The target is a helix-hairpin-helix DNA-binding motif class 1 domain-containing protein from Bacteria division TA06.

Target sequence: MVGVRQGRGAAGSIRPAETSNEVEEGECVDINEASEGQLEKLPGIGPVIASRIIAYRDEVGPFSSPDDLLRIRGIGPETLGRIRPHVRCGAREGIE

Starting minibinder sequence: MSERLRRELTREIYAEARYIVYNMPAEELPPEGASDSAVRRRFAVDIYRMLMAIDSMLTEREYVEFAGIIIDAFIREYRRRMAQ

The predicted pose of the binder on its target:
């Protein structure tokens, strides 16, 4: 119970309880908005597969889930598993 | 491909998805209420294997189409099983 008061100055002002001061945001590529170049940065995604992703969203429509990437020839379950942590779709259109 | 072949493939896809889903042990299925995305994840390997079985007969456009049909089949058969 002692020693936790604020001392003088700023010593006691920062409680390590869970600050919101720094929020770590994972870097995610929005596959419905990303450029071909941004898509090519994803593991396992080269120029051909990136162009297929672009063609899908232009000709079919937006992906409703990253799991829909299985619809792209060249993306199998293993590749999908590697890229899934780095992508998102849908819900992010209204948020930067 | 011809409309007749398309219908036949679609029928076989649904039959195969049904077989896989209904023979999966209950504890390996997504929990009741799982999202379509979770169902797709659970069956991703099966979906891909079925796609690969017909890949050589598909154009680029047909590949996208039949991938959707296979995915839809697994979701539908999963929902049917969970509803019984």
């Amino acid at each position: 119970m002692v020693g936790v008061r604020q001392g003088r100055g700023a010593a006691g002002s920062i409680r390590p309880a869970e600050t919101s001061n720094e929020v770590e945001e994972g870097e995610c590529v929005d596959i419905n908005e990303a450029s071909e170049g941004q898509l090519e940065k994803l593991p396992g995604i080269g120029p051909v597969i990136a162009s297929r992703i672009i063609a899908y969203r232009d000709e079919v429509g937006p992906f409703s889930s990253p799991d829909d990437l299985l619809r792209i020839r060249g993306i199998g379950p293993e590749t999908l598993g590697r890229i899934r942590p780095h992508v998102r779709c849908g819900a992010r259109e209204g948020i930067e | 491909m011809s409309e007749r072949l398309r219908r036949e493939l679609t029928r076989e896809i649904y039959a195969e998805a049904r077989y896989i889903v209904y023979n999966m042990p209950a504890e390996e299925l997504p929990p009741e209420g799982a999202s379509d995305s979770a169902v797709r994840r659970r069956f991703a390997v099966d979906i891909y294997r079925m796609l690969m079985a017909i890949d050589s007969m598909l154009t680029e456009r047909e590949y996208v189409e039949f991938a959707g049909i296979i995915i839809d089949a697994f979701i539908r058969e999963y929902r049917r099983r969970m509803a019984q």

All structures and binding effects described here were computed, and only experiments could confirm them.

The first step changed the binder's isoleucine 47 to aspartate, in helix 2, where it had rested against the target's Leu70. The modelled interaction got weaker than in the starting design, which remained the reference. Asp47 found no steady partner, the binder's Arg41 lost its salt bridge to target Asp67, and its Val45 left target Pro77. A short, charged side chain probably made a poor cover for leucine.

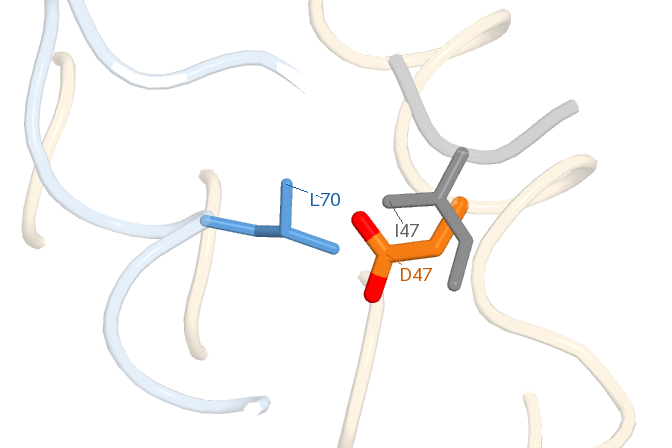
Isoleucine 47 to aspartate beside target Leu70, with the old side chain gray, the new one orange and target residues blue. These views use one predicted model apiece and draw its polar contacts as dashes; only those that persist from model to model count as bonds in the text.

Step 2 mutated glutamate 60 to serine, at a loop position that had formed salt bridges with the target's Arg52 and Arg73. The variant ranked worse and was dropped. Ser60 only grazed Arg73, likely lacking both the charge and the reach to engage the arginines.

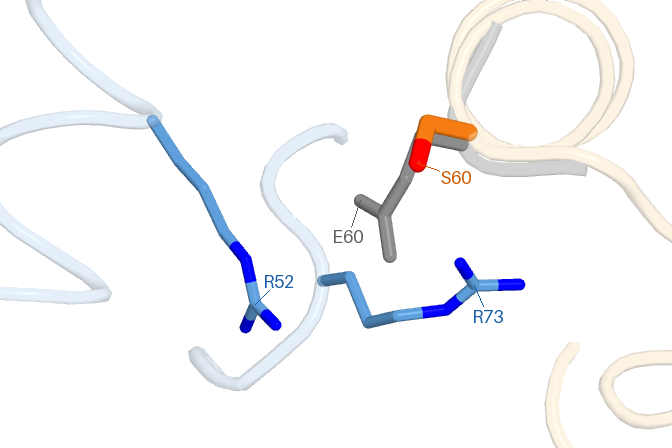
Glutamate 60 to serine, with target Arg52 and Arg73.

Step 3 changed tyrosine 63 to methionine. In helix 3, the tyrosine had lain against the target's Arg71, Ile72 and Arg73. The modelled interaction became far weaker, and the mutation was discarded. The binder could no longer be placed reliably, suggesting that a flexible hydrophobic chain could not replace the broad, flat ring.

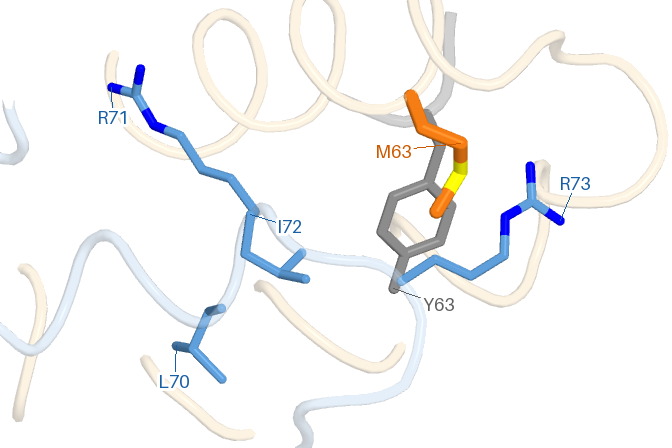
Tyrosine 63 to methionine, with target Leu70 through Arg73.

Step 4 took tyrosine 63 to glutamine, altering the same contact with target residues 71 to 73. This ranked far worse than the reference, with no dependable binding arrangement. Glutamine can form hydrogen bonds, as tyrosine can, but that apparently did not make up for the ring.

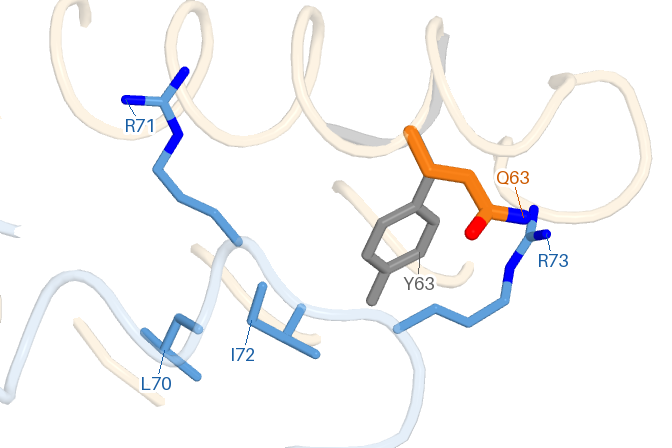
Tyrosine 63 to glutamine, overlaid on the reference pose, with target Leu70 through Arg73.

In step 5, the ring beside target Arg71, Ile72 and Arg73 was exchanged by mutating tyrosine 63 to arginine. The predicted interaction was much weaker, so tyrosine stayed. The binder's position was again uncertain. Besides removing the ring, this mutation brought a positive charge toward the target's arginines, which may have added repulsion.

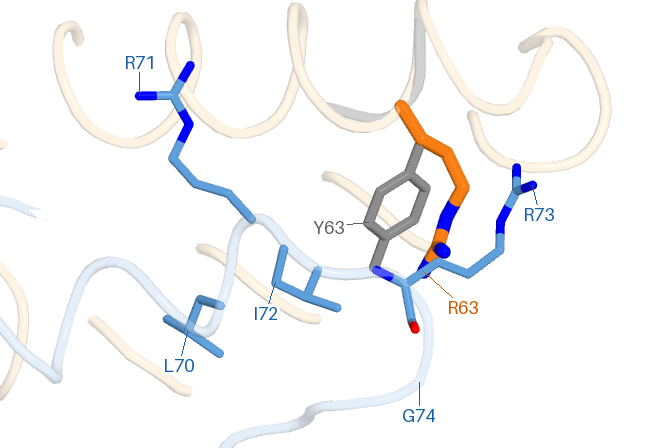
Tyrosine 63 to arginine, overlaid on the reference pose, with target Leu70 through Gly74.

Step 6 combined valine 64 to proline with glutamate 77 to tyrosine, both in helix 3. Val64 had touched the target's Tyr56, while Glu77 had no steady partner. The modelled interaction got far stronger, and this design became the reference. Pro64 still met Tyr56, the binder's Tyr77 made no lasting contact, and its Glu60 eased away from target Arg73. Proline can sit well against an aromatic ring and may have stiffened the early part of the helix, but the gain could not be assigned to either mutation alone.

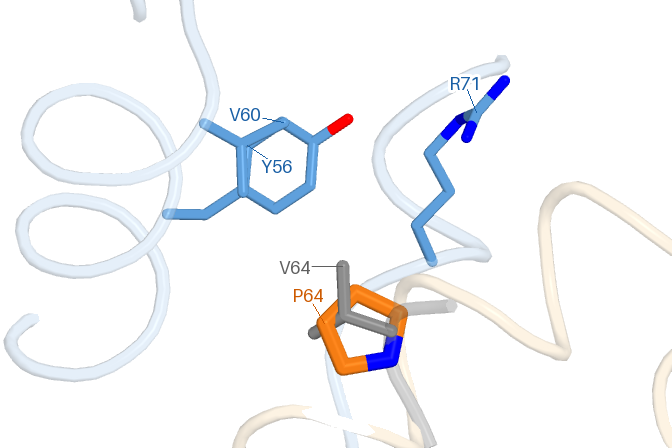
Valine 64 to proline, with target Tyr56, Val60 and Arg71.

Step 7 paired alanine 44 to valine with aspartate 55 to glutamate, both in helix 2. Ala44 had touched the target's Pro77, and Asp55 had held target Arg73 through a salt bridge and a backbone hydrogen bond. The ranking was essentially unchanged, and neither mutation was kept. Val44 reached target Leu70 as well as Pro77, but the binder's Val45 lost Pro77, and Glu55 kept the salt bridge without the hydrogen bond. Gains and losses may have cancelled.

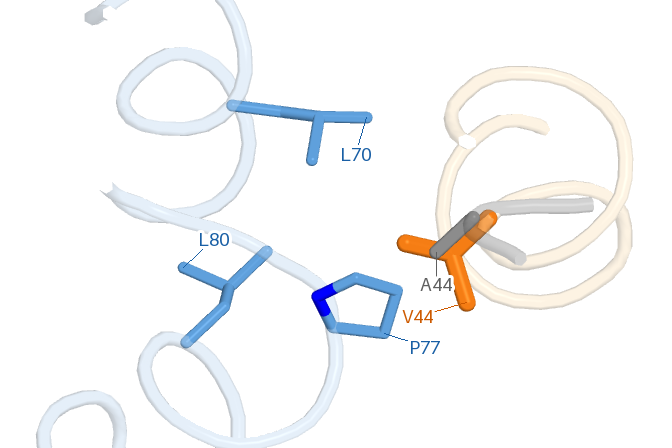
Alanine 44 to valine, with target Leu70, Pro77 and Leu80.

Step 8 turned glutamate 60 to arginine. In the current reference, this loop residue made only faint contact with the target's Arg52 and Arg73. The variant ranked far worse and was set aside. No trustworthy placement emerged, plausibly because like charges now faced each other. Together with the serine result, this suggested a preference for negative charge here.

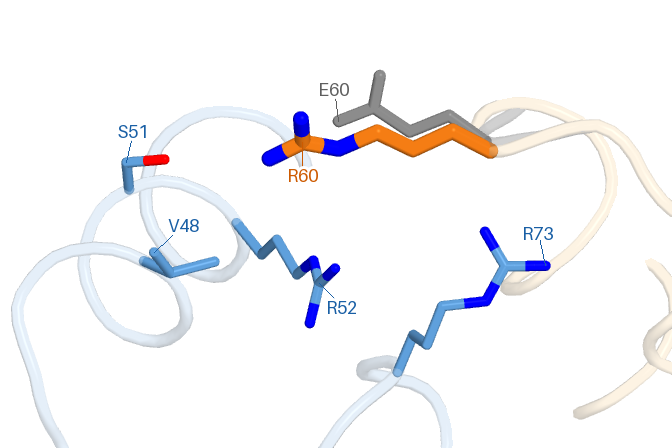
Glutamate 60 to arginine, overlaid on the reference pose, with target Val48, Ser51, Arg52 and Arg73.

Step 9 changed proline 64 to glutamate, at the contact with the target's Tyr56. The modelled interaction weakened, and proline was retained. Glu64 still touched Tyr56, and the binder's Glu60 gained contact with target Arg52, so the contacts alone did not explain the decline. Proline's rigidity or nonpolar surface may have mattered.

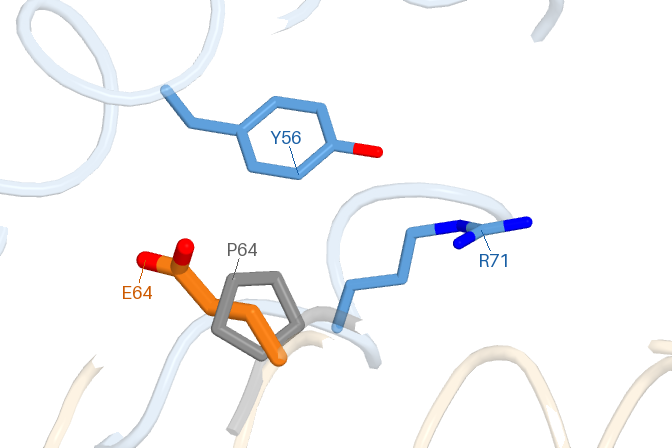
Proline 64 to glutamate, with target Tyr56 and Arg71.

Step 10 made neighbouring mutations, tyrosine 63 to glutamate and proline 64 to aspartate. The original residues had covered target residues 71 to 73 and Tyr56, respectively. The pair ranked far below the reference and was rejected. The binder had no well-defined position, so acidic groups near the target's arginines apparently could not compensate for losing both rings.

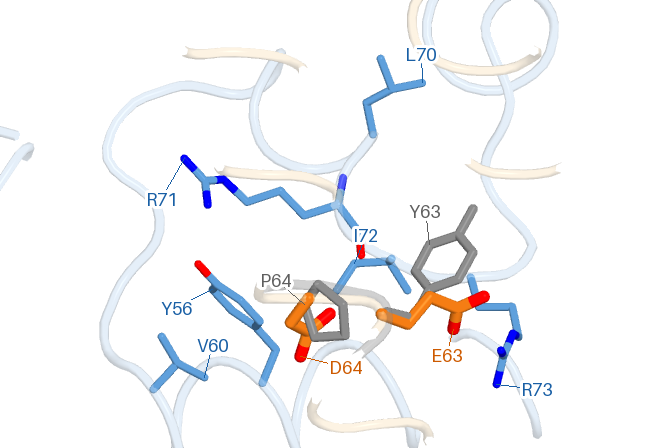
Tyrosine 63 to glutamate and proline 64 to aspartate, overlaid on the reference pose, with target Tyr56, Val60 and Leu70 through Arg73.

Step 11 mutated leucine 58 to valine, at a loop position with a backbone hydrogen bond to the target's Arg73. A far weaker modelled interaction left the reference unchanged. The complex could not be predicted with confidence. Valine offers the same backbone atoms, so the lost bond was no explanation in itself, but branching close to the backbone may have distorted the loop.

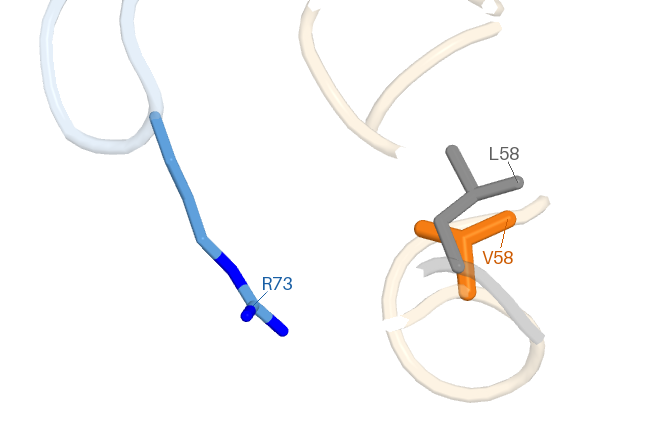
Leucine 58 to valine, with target Arg73.

Step 12 changed alanine 44 to glutamine, where the small helix 2 residue had met the target's Pro77. This design ranked better and took over as the reference. Gln44 touched the same proline and gained no new steady partner. Its longer chain may have covered that surface more fully, although the contacts did not establish why it helped.

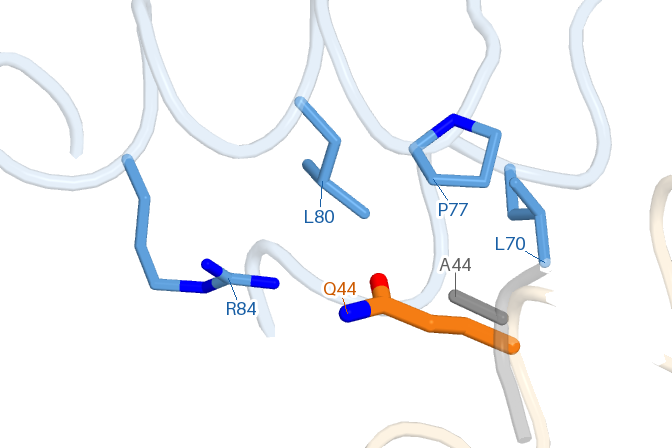
Alanine 44 to glutamine, with target Leu70, Pro77, Leu80 and Arg84.

Next door, step 13 took valine 45 to histidine, at another contact with the target's Pro77. The modelled interaction held about level, and valine stayed. His45 preserved the contact, suggesting that this position could accept quite different shapes.

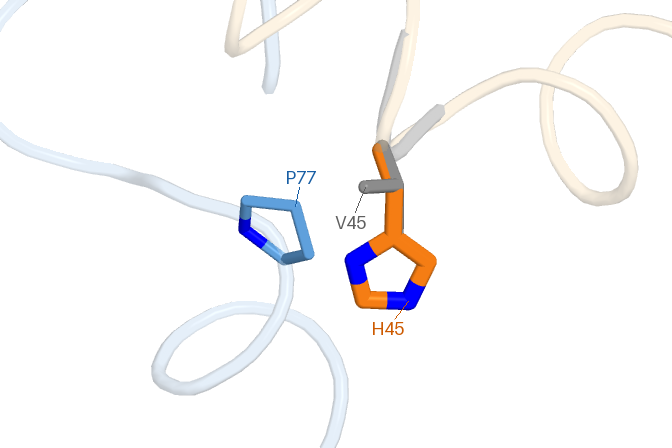
Valine 45 to histidine, with target Pro77.

Step 14 joined tyrosine 63 to phenylalanine with isoleucine 71 to phenylalanine, both in helix 3. Tyr63 had lain along target residues 71 to 73, and the binder's Ile71 had touched the target's Arg71. The variant ranked about the same and was not adopted. Phe63 kept tyrosine's partners, while Phe71 added target Leu70. The ring at position 63 therefore seemed more important than the hydroxyl, though the second mutation could have masked a small cost.

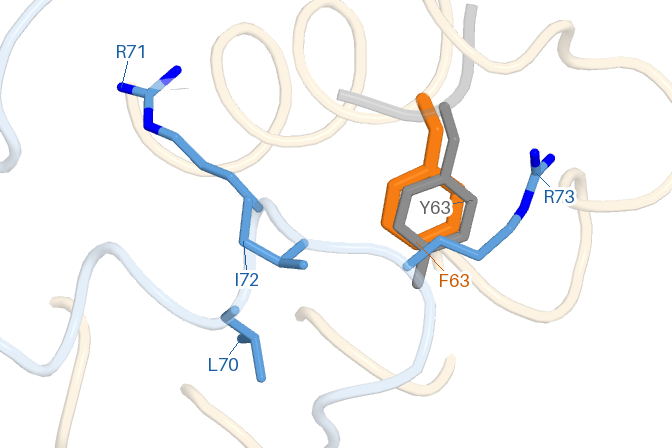
Tyrosine 63 to phenylalanine, with target Leu70 through Arg73.

Step 15 mutated arginine 40 to isoleucine in helix 2. In the reference, Arg40 had formed salt bridges with the target's Asp68 and Glu96 while sitting close to the positively charged target Arg71. The modelled interaction got stronger, making this the new reference. Ile40 gave up the salt bridges and nestled against target Asp67. Exposed salt bridges often contribute little, so relief from repulsion and a compact contact may have outweighed them.

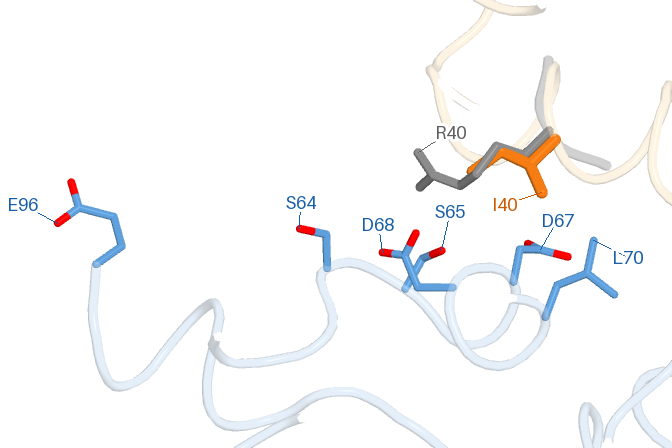
Arginine 40 to isoleucine, with target Ser64, Ser65, Asp67, Asp68, Leu70 and Glu96.

Step 16 combined tyrosine 63 to glutamine with isoleucine 71 to valine. Both original residues had touched the target's Arg71, and the tyrosine also met Ile72 and Arg73. The design ranked far worse and was discarded. It had no reliable placement, as with glutamine alone in step 4, so losing the ring was probably sufficient to explain the result.

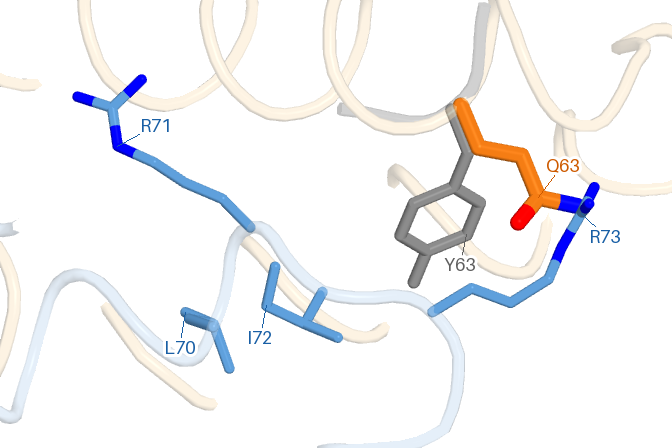
Tyrosine 63 to glutamine, overlaid on the reference pose, with target Leu70 through Arg73.

The best design overall came from step 15 and carried arginine 40 to isoleucine, alanine 44 to glutamine, valine 64 to proline and glutamate 77 to tyrosine. It ranked far better than the start, with a confidently predicted interface.

Final sequence: MSERLRRELTREIYAEARYIVYNMPAEELPPEGASDSAVIRRFQVDIYRMLMAIDSMLTEREYPEFAGIIIDAFIRYYRRRMAQ

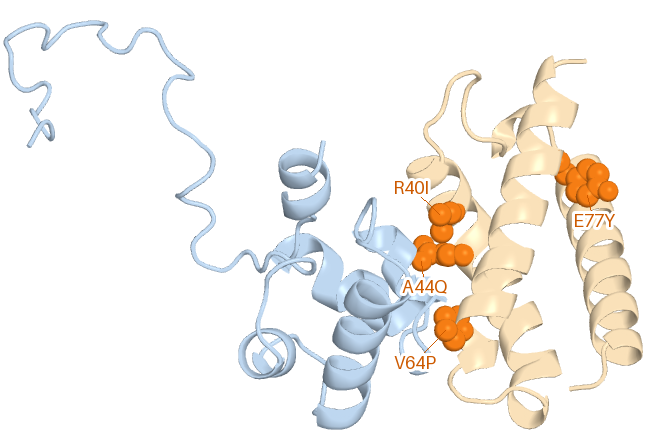
The final complex, with the target pale blue, the binder pale orange and side chains that differ from the start as orange spheres.

For this target, the predictions favored an aromatic ring at binder position 63, against target Arg71, Ile72 and Arg73. They also favored an acidic residue at 60 facing target Arg52 and Arg73, leucine at 58, and proline over glutamate at 64 beside target Tyr56. In helix 2, they preferred hydrophobic Ile47 against target Leu70, Gln44 against target Pro77, and isoleucine over arginine at 40, while position 45 was more forgiving.

The modelled interface also retained binder Asp55 paired with target Arg73, Ser37 and Arg41 engaging target Asp67, Tyr48 over target Gly76 and Pro77, and Ala67 and Ile71 against target Arg71, though none of these was tested alone. The predictions argued against removing the ring at 63, placing positive charge near the target's arginines, putting aspartate at 47, or shortening Leu58 to valine.